Reading the interface of a minibinder for a DUF4340 protein

The target is a DUF4340 domain-containing protein from Anaerolineae, and the sequence used here may be a single domain of it. Its binding site spans strands, helices and loops, with hydrophobic side chains lying among polar and charged ones.

Target sequence: MNELIEVTYTSDAGSILPELQWHEEIIVNEDAVTFLRNGKTPDTKVNAGTWNVQTDEKTLQALFSALKNVDCANIKRIEPTDPPDGGGTETYILRFADETTCSLYFDPGTSYENGDFVVKPVQNFMQALAFPPEALNRYID

Starting binder: MLEKRKEIAKEILQKMFEESPFGKGNTLEYILFKAQIEMVESEEELREFMDFLFELFEERKRQ

The two are predicted to dock like this:
Amino acid sequence: MNELIEVTYTSDAGSILPELQWHEEIIVNEDAVTFLRNGKTPDTKVNAGTWNVQTDEKTLQALFSALKNVDCANIKRIEPTDPPDGGGTETYILRFADETTCSLYFDPGTSYENGDFVVKPVQNFMQALAFPPEALNRYID
Amino acid sequence: MLEKRKEIAKEILQKMFEESPFGKGNTLEYILFKAQIEMVESEEELREFMDFLFELFEERKRQ
Repeated sequence: MNELIEVTYTSDAGSILPELQWHEEIIVNEDAVTFLRNGKTPDTKVNAGTWNVQTDEKTLQALFSALKNVDCANIKRIEPTDPPDGGGTETYILRFADETTCSLYFDPGTSYENGDFVVKPVQNFMQALAFPPEALNRYID
Repeated sequence: MLEKRKEIAKEILQKMFEESPFGKGNTLEYILFKAQIEMVESEEELREFMDFLFELFEERKRQ
């Protein structure tokens, strides 16, 4: 009934110069993997774009199979007591057919009880992706 | 020879991320840096990239 239809990973730069600040997303549905990167200013140094990312069907199916039965109610945010300075942020978002979502937001020092049921499958999946060479450099020469 | 040096560079990259205070917040960055190591075409390019990474991580420690 409550089918997983989309997985999104995001990554944002920490506190750095505005023209170097980036936002990156990997968006996964049953058919495709999209990677995008944006800068934050008109004079950005960021290599902005949107790319299709190659993977095989088995890798894609393994991701959705690992995540389809995740019990989002049992995933609990643990607030940092003394968060580190700097560092970027990450998000992991599962979107289901009934429009509900399961979202993990990692600012520096944050963890989630039972969060690895989402984090590890997504990280394993991303390590198997074949990024286009033109997307690898975060910054324009 | 270049491929052997790339494998060593990837091991160094892994250690740099494991020892970094920014660990979990850098998942995609690690993946992209690893792919960049794989795509270099010469030992000079590899050395320049690894020098960039060392300088980047040193700057992050000062933050």

The binder has 63 residues and meets the target through a loop, which includes positions 22 to 26, and its second helix, which begins at 27. All structures and binding outcomes here are computed, and none has been checked by experiment. Each mutant is built from the best design so far and compared with it, and every mutation is in the binder.

Is it true that glycine 25 to arginine, isoleucine 31 to glutamine and alanine 35 to leucine would impair recognition of the target? True, predicted recognition is impaired. Arg25 reaches the target's Glu90 and Phe106, and Leu35 adds its Phe131. Gln31, however, gives up the target's Met126 while hydrogen bonding to its Gln127 backbone. That lost hydrophobic contact may outweigh the gains.

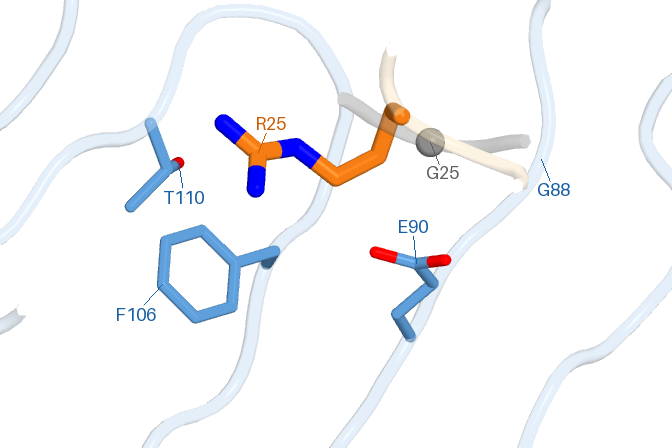
Glycine 25 to arginine near the target's Glu90 and Phe106, with the old side chain gray, the new one orange and target residues blue. Each close-up shows one of several predicted models, with close polar atoms joined by dashes; the description keeps to bonds found in a majority of the models.

Do phenylalanine 22 to arginine, lysine 24 to tyrosine and leucine 28 to valine improve binding? No, they make predicted binding worse. Leu28 sits in a pocket formed by the target's Tyr9, Glu24, Ile26, Phe35 and Phe131. The shorter valine reaches only Tyr9 and Phe35, probably leaving space unfilled. Arg22 shifts to the target's Pro84, and Tyr24 finds no lasting partner.

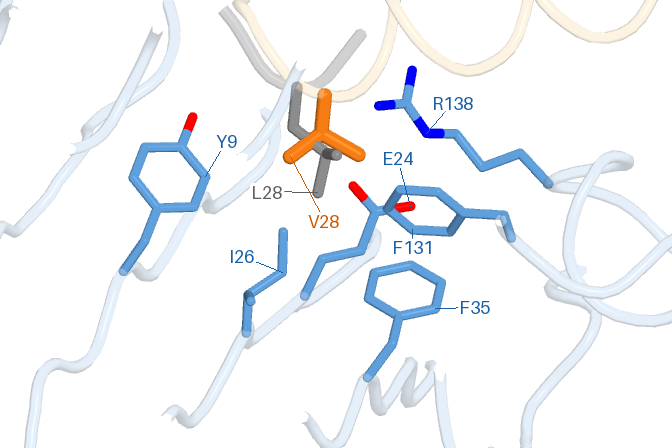
Leucine 28 to valine among the target's Tyr9, Ile26, Phe35 and Phe131.

What happens with phenylalanine 22 to leucine, asparagine 26 to aspartate and alanine 35 to glutamate? Predicted binding decreases. Asp26 gains a hydrogen bond to the target's Ser11, but Leu22 covers less of the target's glycine loop, and the binder's Gln36 loses its bond to the target's Asn137. No single cause stands out.

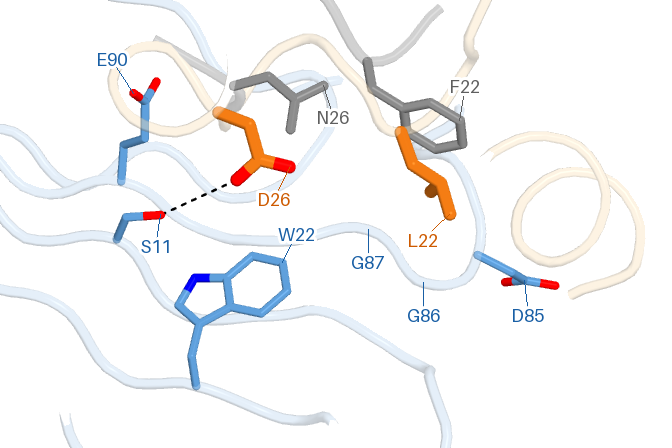
Asparagine 26 to aspartate and phenylalanine 22 to leucine near the target's Ser11, Gly86 and Gly87.

Would glutamate 29 to aspartate and leucine 32 to alanine impair recognition? Yes, predicted recognition is badly impaired, and the complex cannot be modelled reliably. Glu29 had formed a salt bridge with the target's Arg138, and Leu32 had rested on its Phe131. Both replacements are shorter and may fall short of these partners.

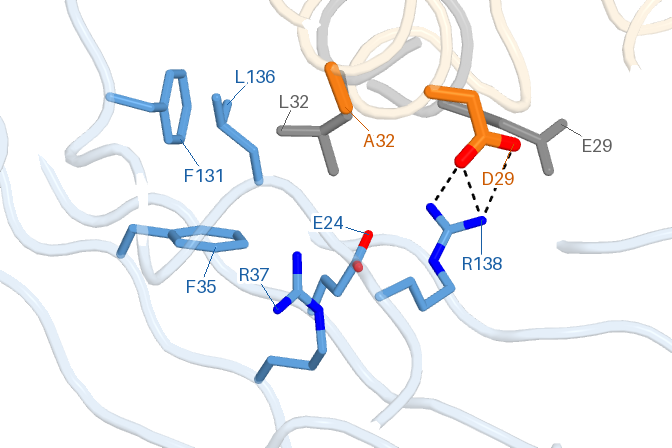
Leucine 32 to alanine and glutamate 29 to aspartate near the target's Phe131 and Arg138.

Do phenylalanine 22 to tyrosine and isoleucine 31 to glutamate improve binding? No, the prediction is roughly neutral. Tyr22 stays against the target's Gly86 and Gly87 and adds a hydrogen bond to its Asp85 backbone. Glu31, despite its charge, still lies against the target's Met126 and Gln127, so the packing largely survives.

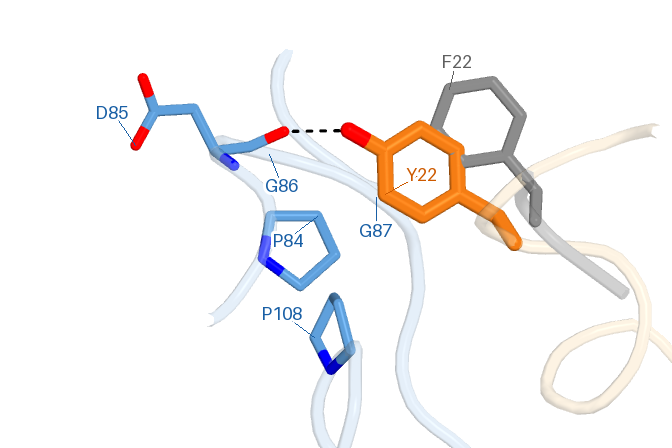
Phenylalanine 22 to tyrosine beside the target's Asp85, Gly86 and Gly87.

How does binding respond to phenylalanine 22 to valine and leucine 28 to tyrosine? Predicted binding falls steeply, leaving no trustworthy placement for the binder. Valine removes the ring that lay on the target's glycine loop, while tyrosine's rigid ring may be too bulky for the pocket that held Leu28.

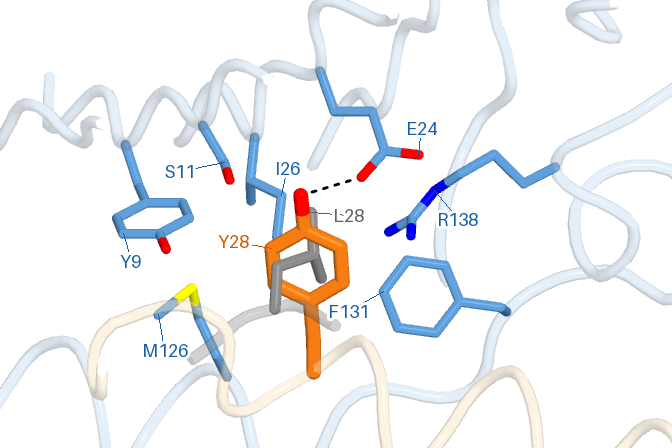
Leucine 28 to tyrosine near the target's Tyr9, Ile26 and Phe131.

Is it true that phenylalanine 22 to proline would impair recognition? Not true; predicted recognition stays steady. Pro22 only grazes the target's Pro84, but the binder's Gly23 gains a backbone hydrogen bond to the target's Gly88. Meanwhile the binder's Thr27 and Leu28 each lose a hydrogen bond, so gains and losses seem to cancel.

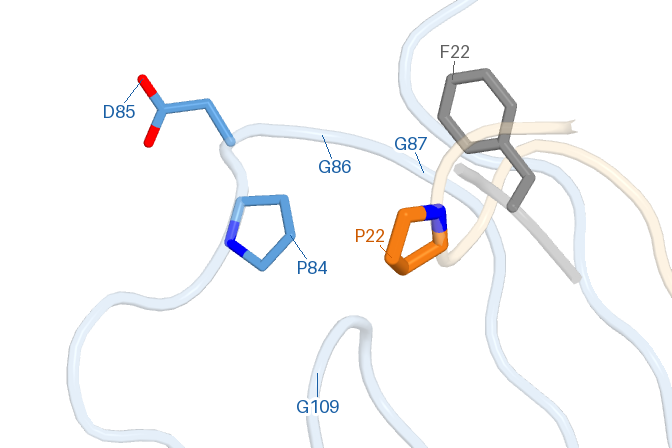
Phenylalanine 22 to proline near the target's Pro84, Gly86 and Gly87.

Does lysine 24 to histidine improve binding? No, it is predicted to be roughly neutral. Lysine only brushes the target's Glu90, and histidine only brushes its Thr110, suggesting that this loop side chain contributes little.

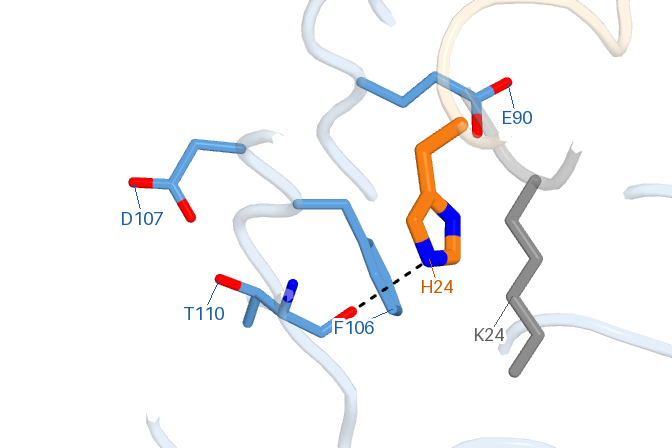
Lysine 24 to histidine near the target's Glu90 and Thr110.

What follows from asparagine 26 to glutamate and leucine 28 to aspartate? Predicted binding decreases sharply, with no dependable model of the complex. Burying aspartate in Leu28's largely hydrophobic pocket would be costly, especially near the target's Glu24. Glu26 may also repel the target's Glu90.

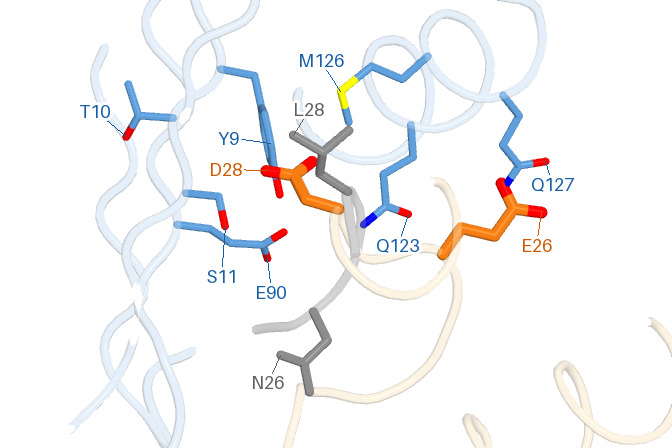
Leucine 28 to aspartate and asparagine 26 to glutamate, laid onto the earlier design's pose, near the target's Tyr9, Ser11 and Glu90.

Would threonine 27 to isoleucine and isoleucine 31 to leucine impair recognition? No, predicted recognition improves, and this becomes the best design so far. Thr27 had hydrogen bonded to the target's Glu90 and Gln123. Ile27 instead nestles against the target's Tyr9, Gln123 and Met126, while Leu31 keeps the same partners as before. The binder's Leu28 also reaches Met126, although its Phe22 leaves the glycine loop. Broader hydrophobic packing probably repays the lost hydrogen bonds.

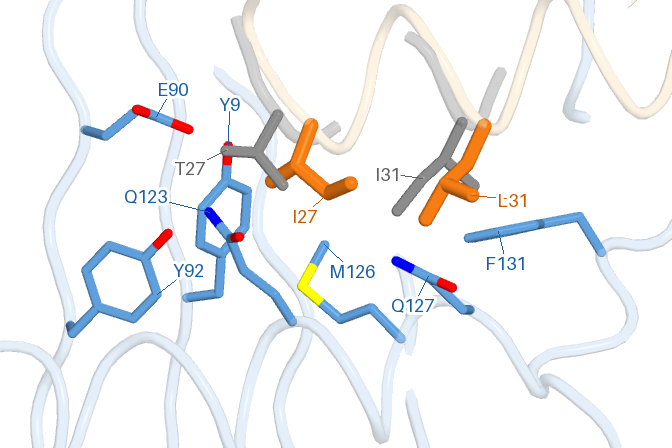
Threonine 27 to isoleucine and isoleucine 31 to leucine near the target's Tyr9, Gln123, Met126 and Gln127.

Does leucine 31 to glutamine improve binding? No, it makes predicted binding worse. Gln31 keeps the target's Gln127 but loses its Met126, as it did earlier. The binder's Leu28 loses Met126 too, and its Ile27 leaves the target's Tyr9. Since glutamate kept Met126 and was tolerated, that contact seems to matter more than polarity alone.

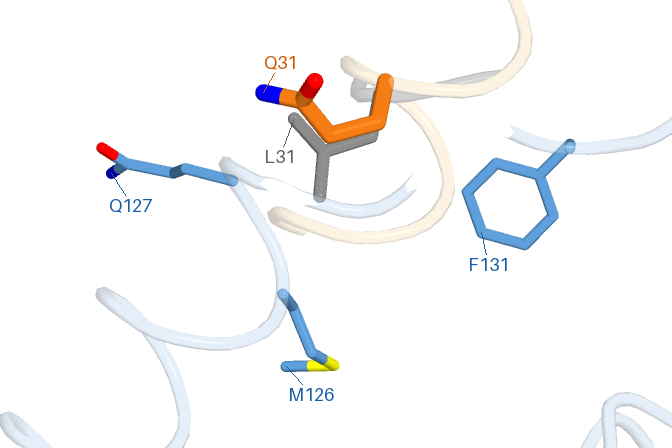
Leucine 31 to glutamine beside the target's Met126, Gln127 and Phe131.

What happens with isoleucine 27 to leucine, glutamate 29 to leucine and leucine 32 to alanine? Predicted binding drops a long way, and the binder's position becomes uncertain. Leu29 cannot form a salt bridge with the target's Arg138, and Ala32 is probably too small to span its Phe131 and Leu136. The effect of Leu27 cannot be separated from these.

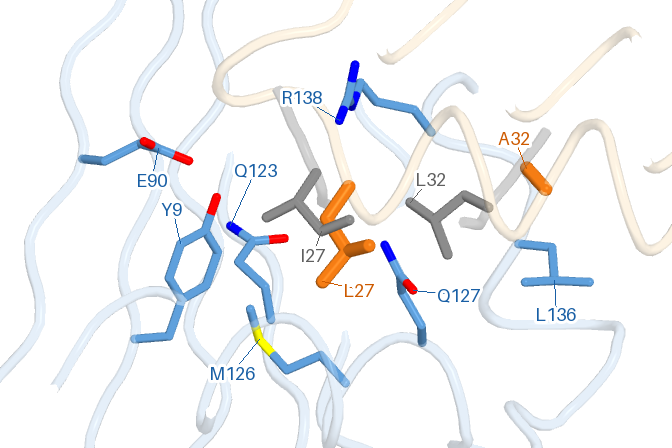
Isoleucine 27 to leucine and leucine 32 to alanine near the target's Tyr9, Met126 and Leu136.

Is it true that isoleucine 27 to arginine and leucine 28 to isoleucine would impair recognition? Not true; predicted recognition holds steady. Arg27 gives up the target's Met126 but forms a salt bridge with its Glu90 and a hydrogen bond with its Tyr92. Ile28 stays in the pocket while losing the target's Met126 and Phe131. The new polar contacts may offset the reduced packing.

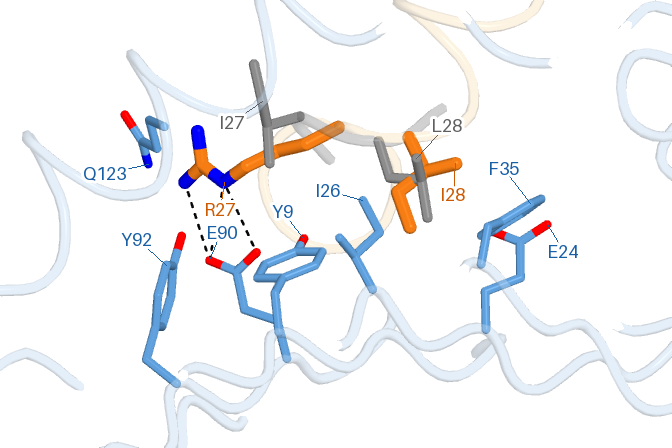
Leucine 28 to isoleucine and isoleucine 27 to arginine near the target's Tyr9, Phe35, Glu90 and Tyr92.

Do leucine 28 to isoleucine, leucine 31 to glutamine and leucine 32 to isoleucine improve binding? No, they make predicted binding much worse. Ile28 and Gln31 both lose the target's Met126, and Ile32 keeps its Leu136 but loses its Phe131. Gln31 does pick up Phe131, but several small packing losses appear to add up.

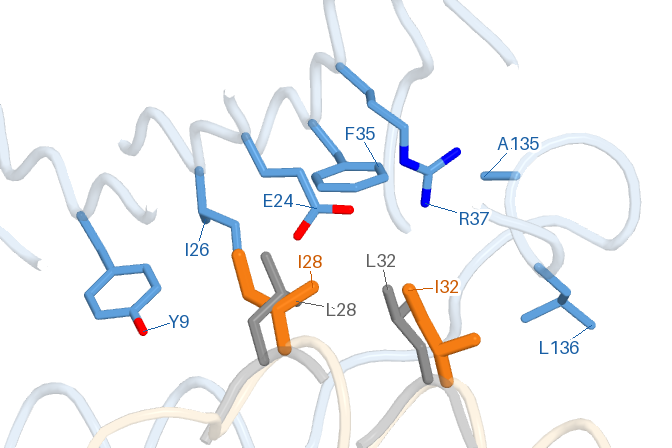
Leucines 28 and 32 to isoleucine near the target's Tyr9, Phe35 and Leu136.

What does phenylalanine 22 to proline do in the design carrying Ile27 and Leu31? Predicted binding increases, making this the best design so far. Here Phe22 has no stable contact to give up. Pro22 settles against the target's Pro84, and the binder's Gly23 again bonds to the target's Gly88 backbone. The earlier neutral trade may now pay because the contacts it cost then were mostly gone already.

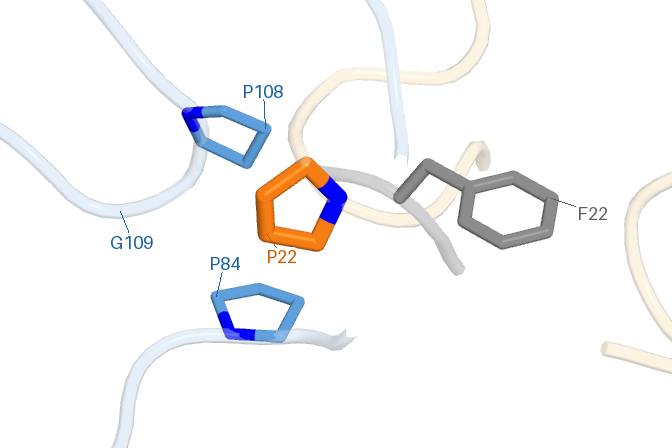
Phenylalanine 22 to proline near the target's Pro84, with the old binder laid onto the new pose.

Would lysine 24 to arginine, asparagine 26 to glutamine and glutamate 29 to leucine impair recognition? Yes, the predicted loss is large, and no convincing complex emerges. The two loop mutations are conservative, though Asn26 had been resting on the target's Glu90. Removing the salt bridge to its Arg138 is the likelier cause.

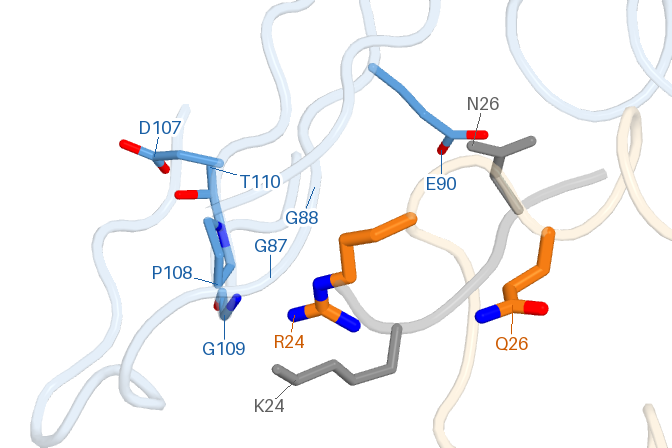
Asparagine 26 to glutamine and lysine 24 to arginine near the target's Gly87, Gly88 and Glu90.

Do isoleucine 27 to phenylalanine and leucine 28 to methionine improve binding? No, predicted binding is worse. Phe27 trades the target's Tyr9 for its Gln127, and Met28 loses the target's Glu24 and Met126. Both gain backbone hydrogen bonds, but the binder's Pro22 and Leu32 come away from the target's Pro84 and Phe131, respectively. The new shapes may unseat their neighbors.

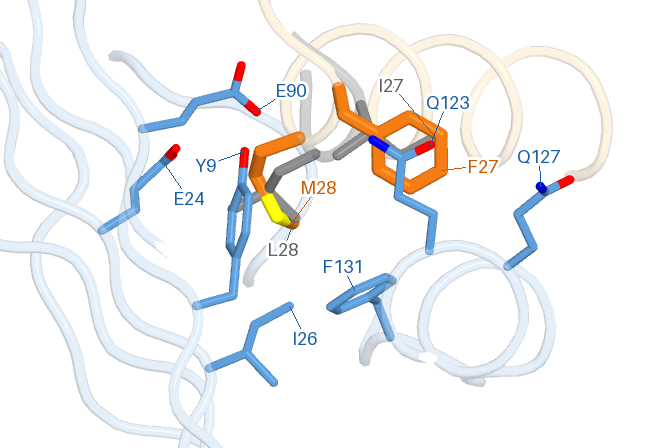
Leucine 28 to methionine and isoleucine 27 to phenylalanine near the target's Tyr9, Glu24, Gln127 and Phe131.

What comes of isoleucine 27 to leucine, leucine 32 to valine and alanine 35 to serine? Predicted binding decreases greatly, and the binder has no reliable bound position. Leu32 had been touching the target's Phe35, Phe131 and Leu136, a span that valine probably cannot cover. Leu27 and Ser35 may contribute as well.

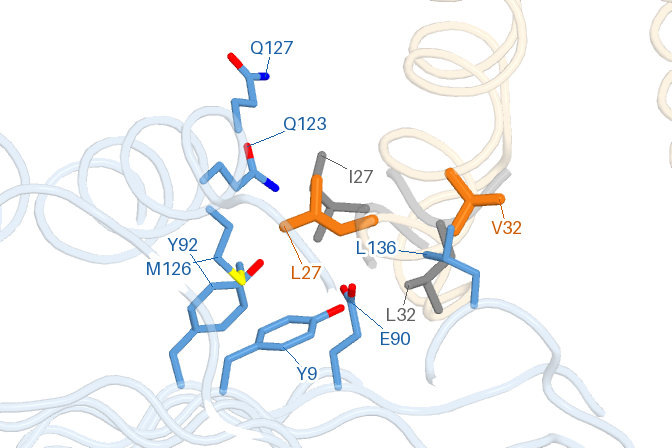
Isoleucine 27 to leucine and leucine 32 to valine near the target's Tyr9, Met126 and Leu136.

Is it true that leucine 31 to isoleucine, lysine 34 to arginine and alanine 35 to aspartate would impair recognition? Not true; predicted recognition improves, and all three mutations are kept. Ile31 holds the target's Met126 and Gln127 and adds its Phe131. Arg34 hydrogen bonds to the target's Gln127 backbone, where lysine had no lasting contact. Asp35 lies against the target's Leu136, as alanine did. The added contacts plausibly explain the gain, though no one mutation can take the credit.

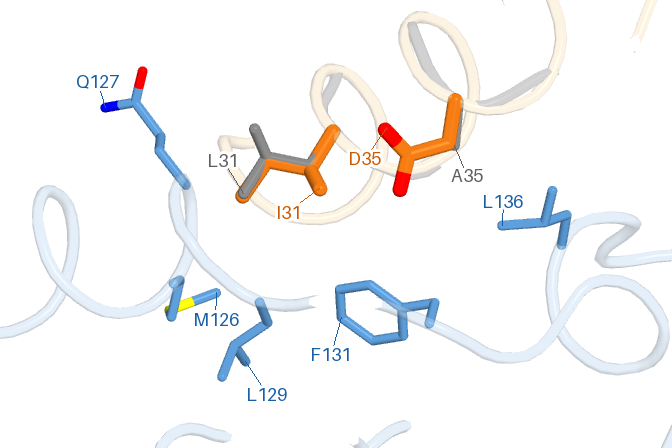
Leucine 31 to isoleucine and alanine 35 to aspartate near the target's Met126, Gln127, Phe131 and Leu136.

That mutant is the best design overall, with a confidently modelled interface and far better predicted binding than the start. It carries Pro22, Ile27, Arg34 and Asp35, with position 31 back at its original isoleucine.

Final binder: MLEKRKEIAKEILQKMFEESPPGKGNILEYILFRDQIEMVESEEELREFMDFLFELFEERKRQ

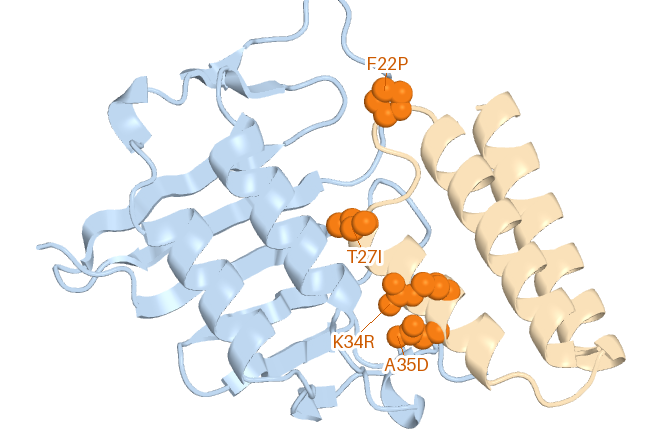
The whole final complex, with the target pale blue, the binder pale orange and side chains that differ from the start as orange spheres.

The predictions favor a binder whose second helix presents aliphatic side chains at 27, 28, 31 and 32. Leu28 fills the pocket around the target's Tyr9, Ile26 and Phe35, and Leu32 bridges the target's Phe131 and Leu136. Isoleucine suits 27, though arginine can pair with the target's Glu90 instead. Position 31 does best with a side chain that stays on the target's Met126.

Around this core, the predictions favor keeping the binder's Glu29 opposite the target's Arg138. The best design also has Arg34 reaching the target's Gln127 backbone, and Pro22 in a loop whose Gly23 bonds to the target's Gly88.

They argue against glutamine at 31, against small, aromatic or charged residues at 28, and against replacing Glu29 or Leu32. Only the glutamine was tried on its own, so the other warnings rest on mutants with several mutations at once.